# A nanobody against a DUF2293 domain-containing protein

Target sequence: MNRRDAVAAALAQLAPRLPDFETEAVIDRALASPGLRNARPDNAAWLALVAYARHVFTEYDTLLDEGYDRDSARHFVLDDLNAVLAEWGSRRRVSEEESAPEESAQEDEAP

Starting nanobody, the binder: QLQLQESGPGLVKPSETLSLTCTVSGGSVLSENNFWGWIRQPPGKGLEWIGHIFHDGRTFYNPSLENRVTISVDTSKNQFSLKLSSVTAADTAVYYCARRSKSRRGGRFTLSTYRGQGTLVTVSS

In silico complex, binder last:
């Protein structure tokens, strides 16, 4: 199974109701993003899904433009992000601890 | 038209309670689909939200501050307030009151924010 197919399979399990347009966008992010393209496909799928939802379906980027630091912006949009994930059929949620990962400090979540 | 004005002491001693009031003019604290909140910016750092109160009395507090924060509304004065207990030097910041509105369009959350001018509160002996 090639990497694209592995990511797509993981994503189908993670978010069964993700629309086709968003599915392709999440897969593209998982394959191209510097922090994700060498990760395990299931981890890359999850992290790409979360980043896509946060940037596209919440006001995360607007808060950053207003001067919020990343931790504050992530905390502010956490419930919104989880609502989007739930609508896409995800049983997995982003937690408070996941919303502030220190080990990913150099990762730029903006595409 | 909408105006938000912070008021309260600029100097607070460690271990005491920081208390601020936001006076709202050009709008009502009871307006639907709005929530009222407090934001702070410590010196040299980014903005940190403190918490919000919704028109129906529900509150949302930043988890890092939750056990020290109380936000309340005084509808007779069209004001809302912040109390932050047990302050330390780490609580020194510019404090802003804000009106925020959240809605959804096409599945996307949309946030409008109107922020006051801010007031510096220094925590010092």
């Amino acid at each position: 199974m090639n990497r694209r197919d592995a990511v797509a399979a993981a994503l189908a399990q993670l978010a069964p109701r993700l629309p086709d347009f968003e599915t392709e966008a999440v897969i593209d992010r998982a394959l191209a993003s510097p922090g994700l393209r060498n990760a395990r496909p299931d981890n890359a799928a999850w992290l790409a899904l979360v980043a896509y939802a946060r940037h596209v379906f919440t006001e995360y980027d607007t808060l950053l433009d207003e001067g919020y630091d990343r931790d504050s912006a992530r905390h502010f949009v956490l419930d919104d992000l989880n609502a989007v994930l739930a609508e896409w059929g995800s049983r997995r949620r982003v937690s408070e601890e996941e919303s502030a990962p220190e080990e990913s400090a150099q990762e730029d979540e903006a595409p | 038209q909408l105006q938000l004005q912070e008021s309260g002491p600029g100097l607070v001693k460690p271990s005491e309670t920081l208390s601020l009031t936001c006076t709202v003019s050009g709008g009502s604290v009871l307006s639907e689909n709005n929530f009222w909140g407090w934001i702070r910016q410590p010196p040299g750092k980014g903005l940190e939200w403190i918490g919000h109160i919704f028109h129906d009395g529900r509150t949302f507090y930043n988890p890092s501050l939750e056990n020290r924060v109380t936000i309340s509304v005084d509808t007779s004065k069209n004001q809302f307030s912040l109390k932050l207990s047990s302050v330390t030097a780490a609580d020194t910041a510019v404090y802003y009151c804000a009106r925020r509105s959240k809605s959804r369009r096409g599945g996307r959350f949309t946030l409008s924010t109107y922020r006051g001018q801010g007031t510096l509160v220094t925590v010092s002996s």

All structures and binding outcomes here are computed predictions, not measurements. Residues are numbered sequentially along each chain.

## The CDR3 loop and neighboring CDR2

Is K102->R + R108->Y, in the binder's CDR3, likely to make it stickier toward the target?

No, likely less sticky. Originally, K102 forms a salt bridge with target D80, while R108 pairs with target E59, hydrogen-bonds to target V56's backbone and rests against target F57. Arginine preserves the first charge and tyrosine removes the second, but the variant cannot be placed reliably, so the cause is unclear.

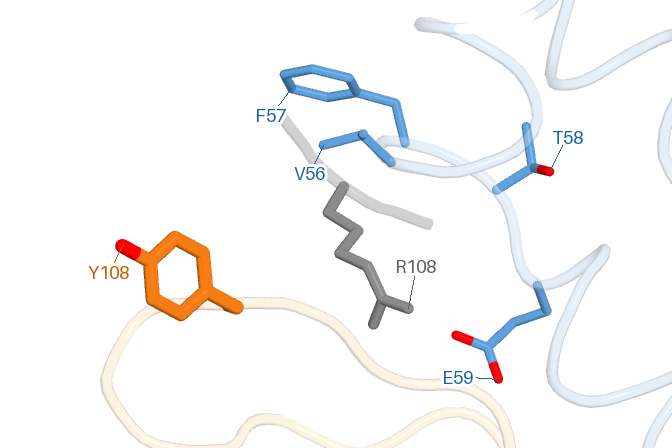
R108->Y overlaid on the earlier pose, with the old side chain gray, the new orange, and target V56, F57, T58 and E59 blue. Here and below, any dashes link polar atoms that lie close in one sampled model; a bond that most other predictions lack is treated as absent in the text.

Could F109->R + T110->N weaken the interaction?

Yes, it likely weakens it greatly, leaving no dependable pose. Binder F109 shares a backbone hydrogen bond with target F57 and lies against target D80, A83 and V84, whereas T110 only grazes target E59. Charged arginine probably suits that partly nonpolar patch poorly, though neither substitution is tested alone.

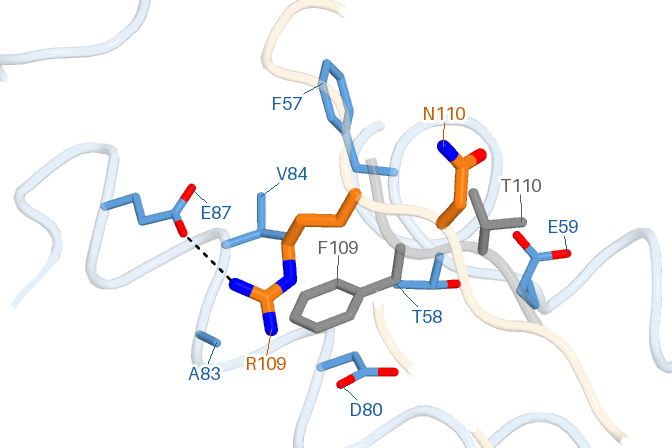
F109->R + T110->N near target F57, E59, D80 and V84.

Which word fits the R108->Y + F109->R candidate's predicted binding: stronger or weaker?

Weaker, by far. Both original residues grip the target backbone, at V56 and F57 respectively. Replacing them together may unseat the loop, although the new arrangement is uncertain.

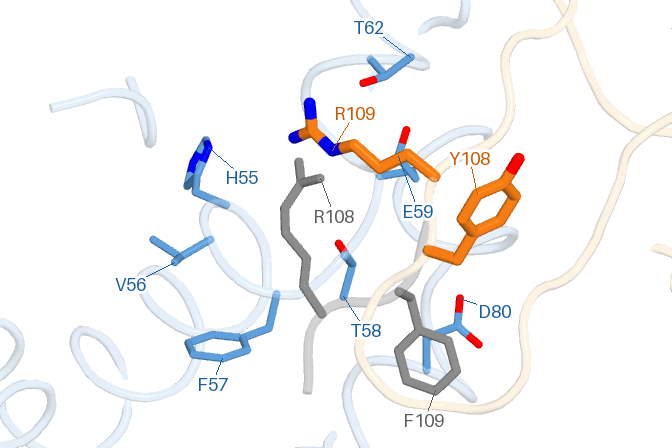
R108->Y + F109->R overlaid on the earlier pose, beside target V56, F57, E59 and D80.

Hypothetically, would H52->W + F109->R make binding worse or better?

Much worse, in the prediction. H52, in CDR2, leans on target F76, where tryptophan would need more room. No reliable pose emerges, and losing the F109 ring is an equally plausible cause.

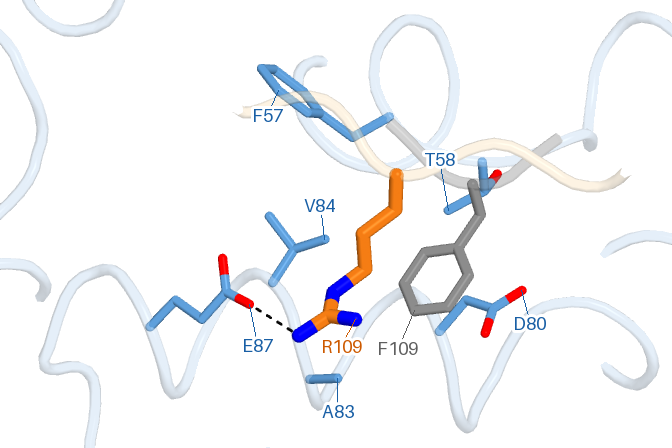
F109->R with target F57, D80, A83 and V84.

True or false: with R100->I + K102->Y, the binder is expected to bind less well than the current lead?

True, far less well. Binder R100 hydrogen-bonds to target Y68 and contacts target F76. Isoleucine cannot make that bond, and tyrosine cannot keep K102's salt bridge to target D80. The new contacts remain unresolved.

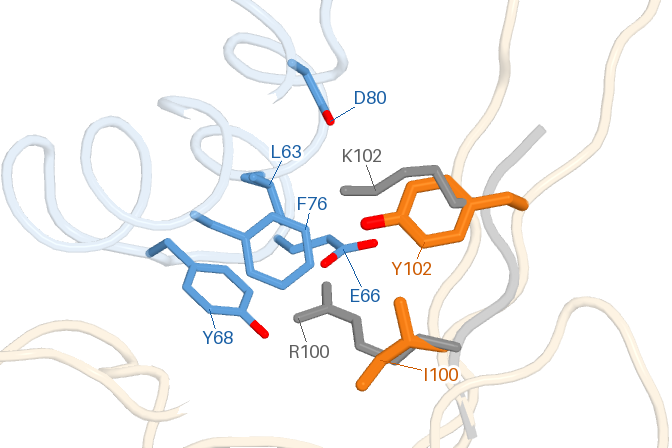
R100->I + K102->Y overlaid on the earlier pose, near target Y68, F76 and D80.

What does R104->Y + G107->Y do to the interaction?

It is predicted to loosen it sharply, with no trustworthy pose. Binder R104 forms a salt bridge with target E87, and G107 skims target F57 and V84. Lost charge, added bulk or reduced loop flexibility could each contribute.

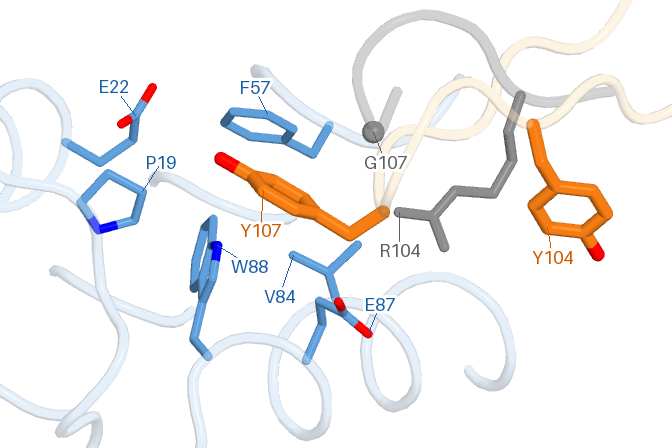
R104->Y + G107->Y with target F57, V84, E87 and W88.

Is R108->I likely to make the binder stickier?

Yes, likely stickier, and this candidate replaces the starting design as the current lead. Isoleucine keeps the contact with target F57 but gives up the bonds to target V56 and E59. Nonpolar contact with the aromatic ring apparently suffices here.

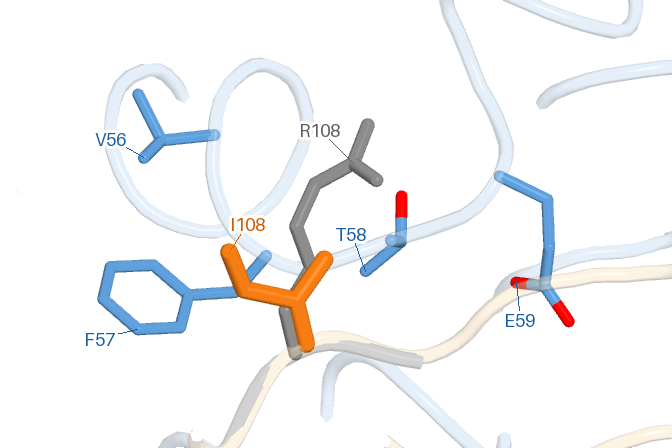
R108->I beside target V56, F57, T58 and E59.

Could F109->R + T110->R weaken the interaction?

Yes, it likely weakens it severely. In the current lead, F109 sits against target E59, D80 and V84, and T110 brushes target E59. Arginines might seem suited to those acids, yet no convincing pose results, suggesting that charge cannot replace the ring's fit.

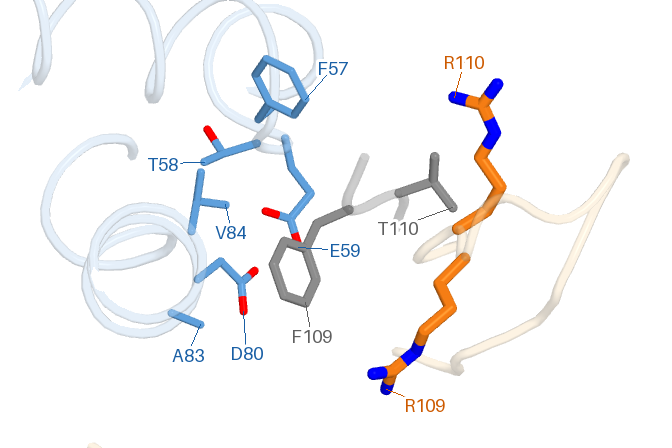
F109->R + T110->R overlaid on the earlier pose, near target E59, D80 and V84.

## The base and middle of CDR3

Is stronger or weaker the word for predicted binding with R100->H + I108->R?

Stronger, by a wide margin, making this the current lead. H100 stays against target F76 but lacks arginine's hydrogen bond to target Y68. Restored R108 contacts target F57 without regaining its polar bonds. In the binder framework, P63 now meets target E96, while E66 comes near that same negative charge.

Because position 108 reverts, only R100->H is carried forward, and it accounts for a large predicted gain over the start. A compact ring may fit better beside target F76, though the contacts do not fully explain the gain.

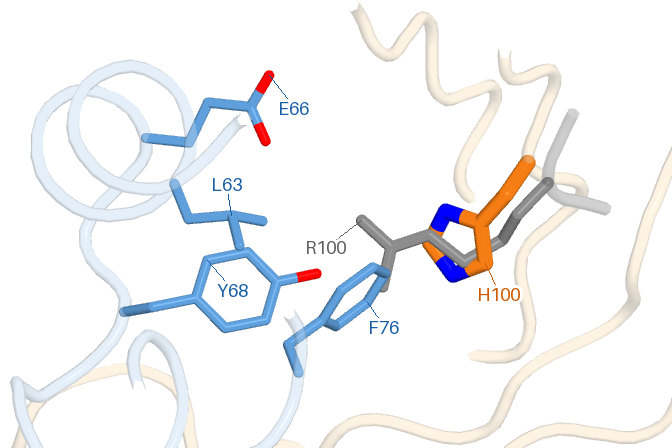
R100->H among target L63, E66, Y68 and F76.

Would G106->P + F109->H, hypothetically, make this a worse binder or a better one?

Far worse, as modelled. P106 loses glycine's faint touch on target F57, and H109 only skirts the target around T58 and E59. Binder K102, R104 and R108 all lose contacts, although T110 and L111 gain backbone hydrogen bonds to target E59. Rigid proline or the more polar ring may displace the loop.

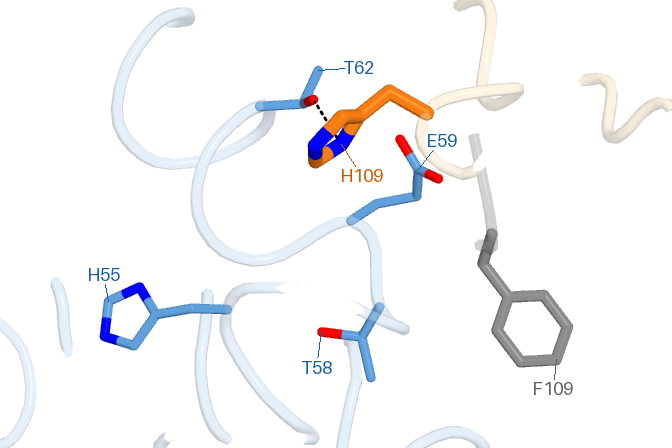
F109->H, with the old binder overlaid on the new pose, near target H55, T58, E59 and T62.

## CDR2 and the far side of CDR3

True or false: with F60->S + G107->L, predicted binding falls short of the current lead's?

True, it falls short. In CDR2, serine loses F60's marginal contact with target D79. L107 reaches target F57, E87 and W88, and L111 gains a backbone hydrogen bond to target E59, but F109 parts from that glutamate. Added bulk may shift the loop.

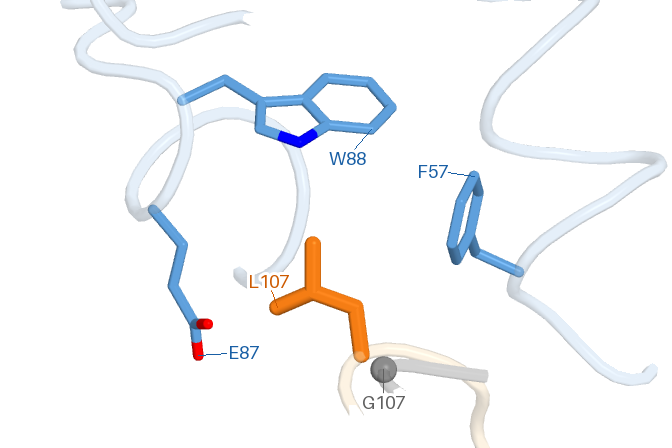
G107->L beside target F57, E87 and W88.

What happens to the interaction with G107->R + R108->V?

It is expected to loosen greatly. Both new residues lie against target F57, which R108 already contacted and G107 merely grazed, while F109 leaves target E59. These modest changes hardly explain the drop, so glycine's flexibility may matter.

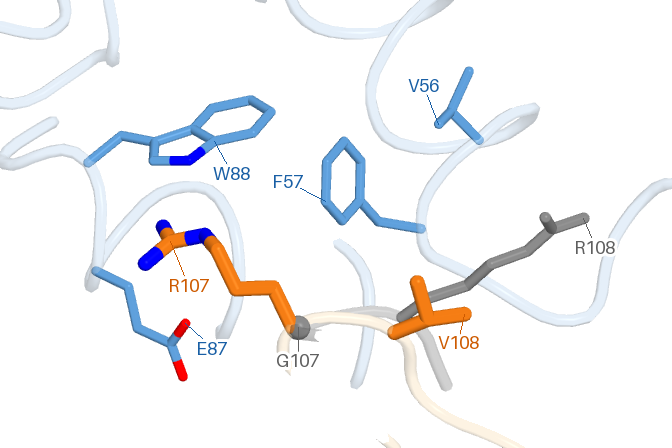
G107->R + R108->V with target V56, F57, E87 and W88.

Is L111->T likely to make the binder stickier?

No, likely unchanged, so the current lead keeps L111. Leucine touches target E59, L63 and F76. Smaller threonine retains target F76 and makes a backbone hydrogen bond to target E59, which also gains a salt bridge from binder R108. These gains may offset contacts lost by binder H52 and F109, and binder E48's approach to like-charged target D69.

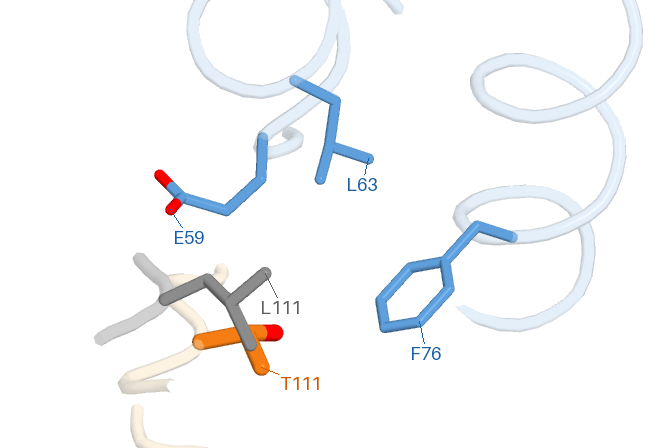
L111->T among target E59, L63 and F76.

## CDR3 along the target helix from F76 to E87

Could K102->N weaken the interaction?

Yes, it likely does. Asparagine replaces lysine's salt bridge and packing against target D80 with a hydrogen bond. Binder R108 and L111 gain polar bonds, while H52 and F109 lose contacts. This single substitution suggests that a positive charge opposite target D80 is useful.

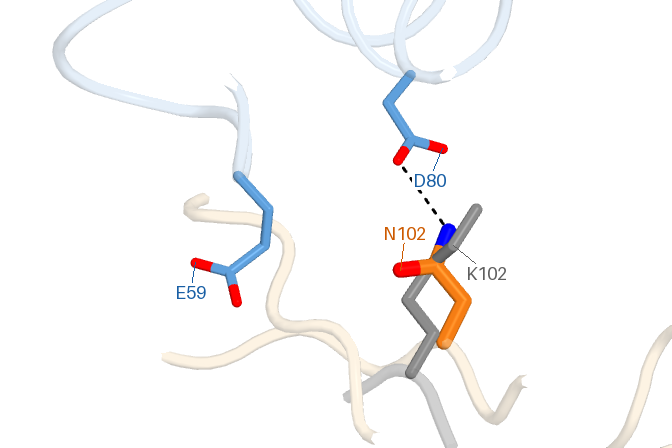
K102->N with target E59 and D80.

Which describes the R104->D + F109->I candidate's modelled binding: stronger or weaker?

Much weaker. D104 loses the salt bridge to target E87, which it would tend to repel. I109 scarcely reaches target E59 and lacks the backbone bond to target F57, so a nonpolar side chain alone may be insufficient. Either substitution could be responsible.

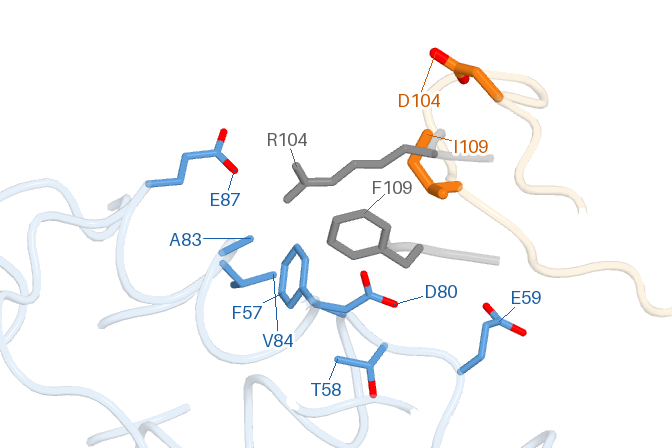
R104->D + F109->I near target F57, E59, V84 and E87.

Hypothetically, would R108->W + F109->W worsen binding or improve it?

It should worsen it greatly. Position 108 moves from target F57 to V56, while W109 loses the backbone bond and only brushes target F57, E59 and V84. The paired tryptophans may be too bulky to settle in.

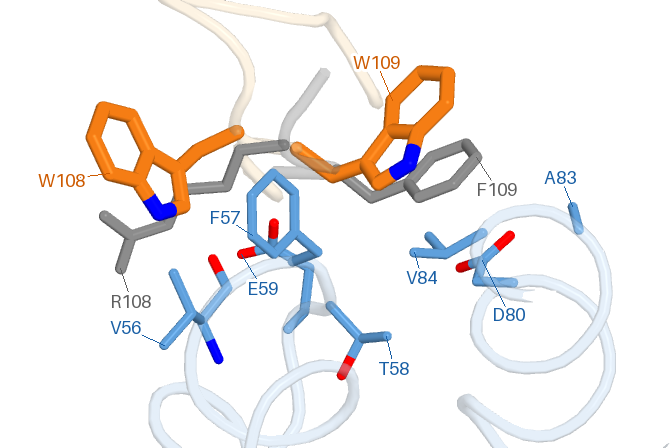
R108->W + F109->W with target V56, F57, E59 and V84.

True or false: with H100->M + R104->N, the binder is predicted to trail the current lead?

True, by a long way. Methionine touches target F76 as histidine does, but N104 loses the salt bridge to target E87, and F109 slips from target E59. The lost charge, the lost ring or both may matter.

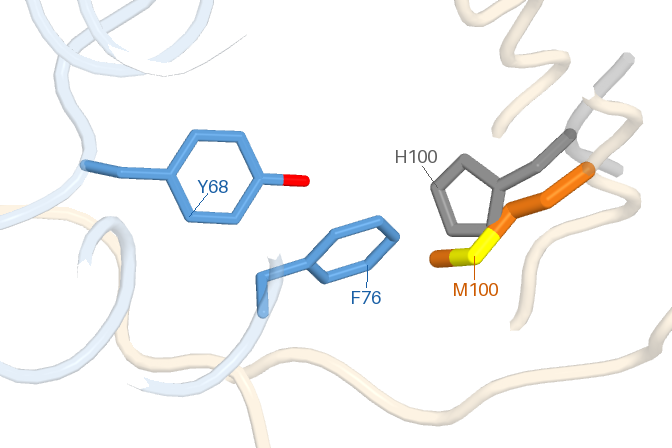
H100->M beside target Y68 and F76.

## The whole interface

The best design overall carries only R100->H and is predicted to bind far better than the start, with a confidently modelled interface.

Its sequence: QLQLQESGPGLVKPSETLSLTCTVSGGSVLSENNFWGWIRQPPGKGLEWIGHIFHDGRTFYNPSLENRVTISVDTSKNQFSLKLSSVTAADTAVYYCARHSKSRRGGRFTLSTYRGQGTLVTVSS

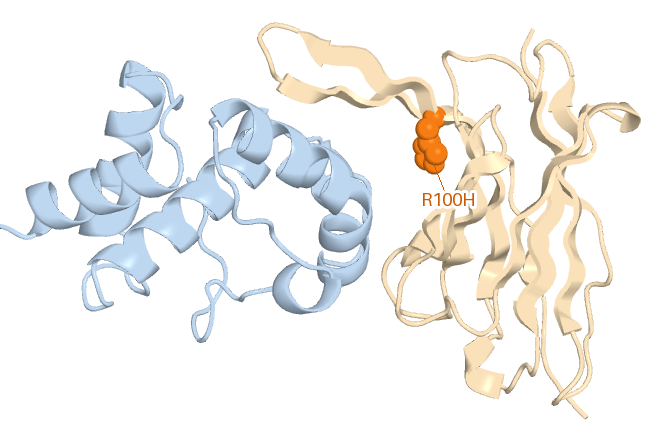
The final complex, with the target pale blue, the binder pale orange and the R100->H side chain as orange spheres.

The predictions favor a binder that surrounds target F76 with F35, W49, H52, H100 and L111, while framework I39 and L47, never varied, rest on target Y68. Histidine is the preferred residue among those tried at 100. The predictions also favor positive side chains at binder 102 and 104, facing target D80 and E87, and phenylalanine at 109, backbone-bonded to target F57 and seated against target V84.

Binder position 108 accepts arginine or isoleucine against target F57, though isoleucine is untested alongside H100, and 111 accepts leucine or threonine. The changes to avoid are removing the charges at 102 and 104, replacing F109 and enlarging G107, bearing in mind that the evidence at 104, 107 and 109 comes entirely from paired substitutions.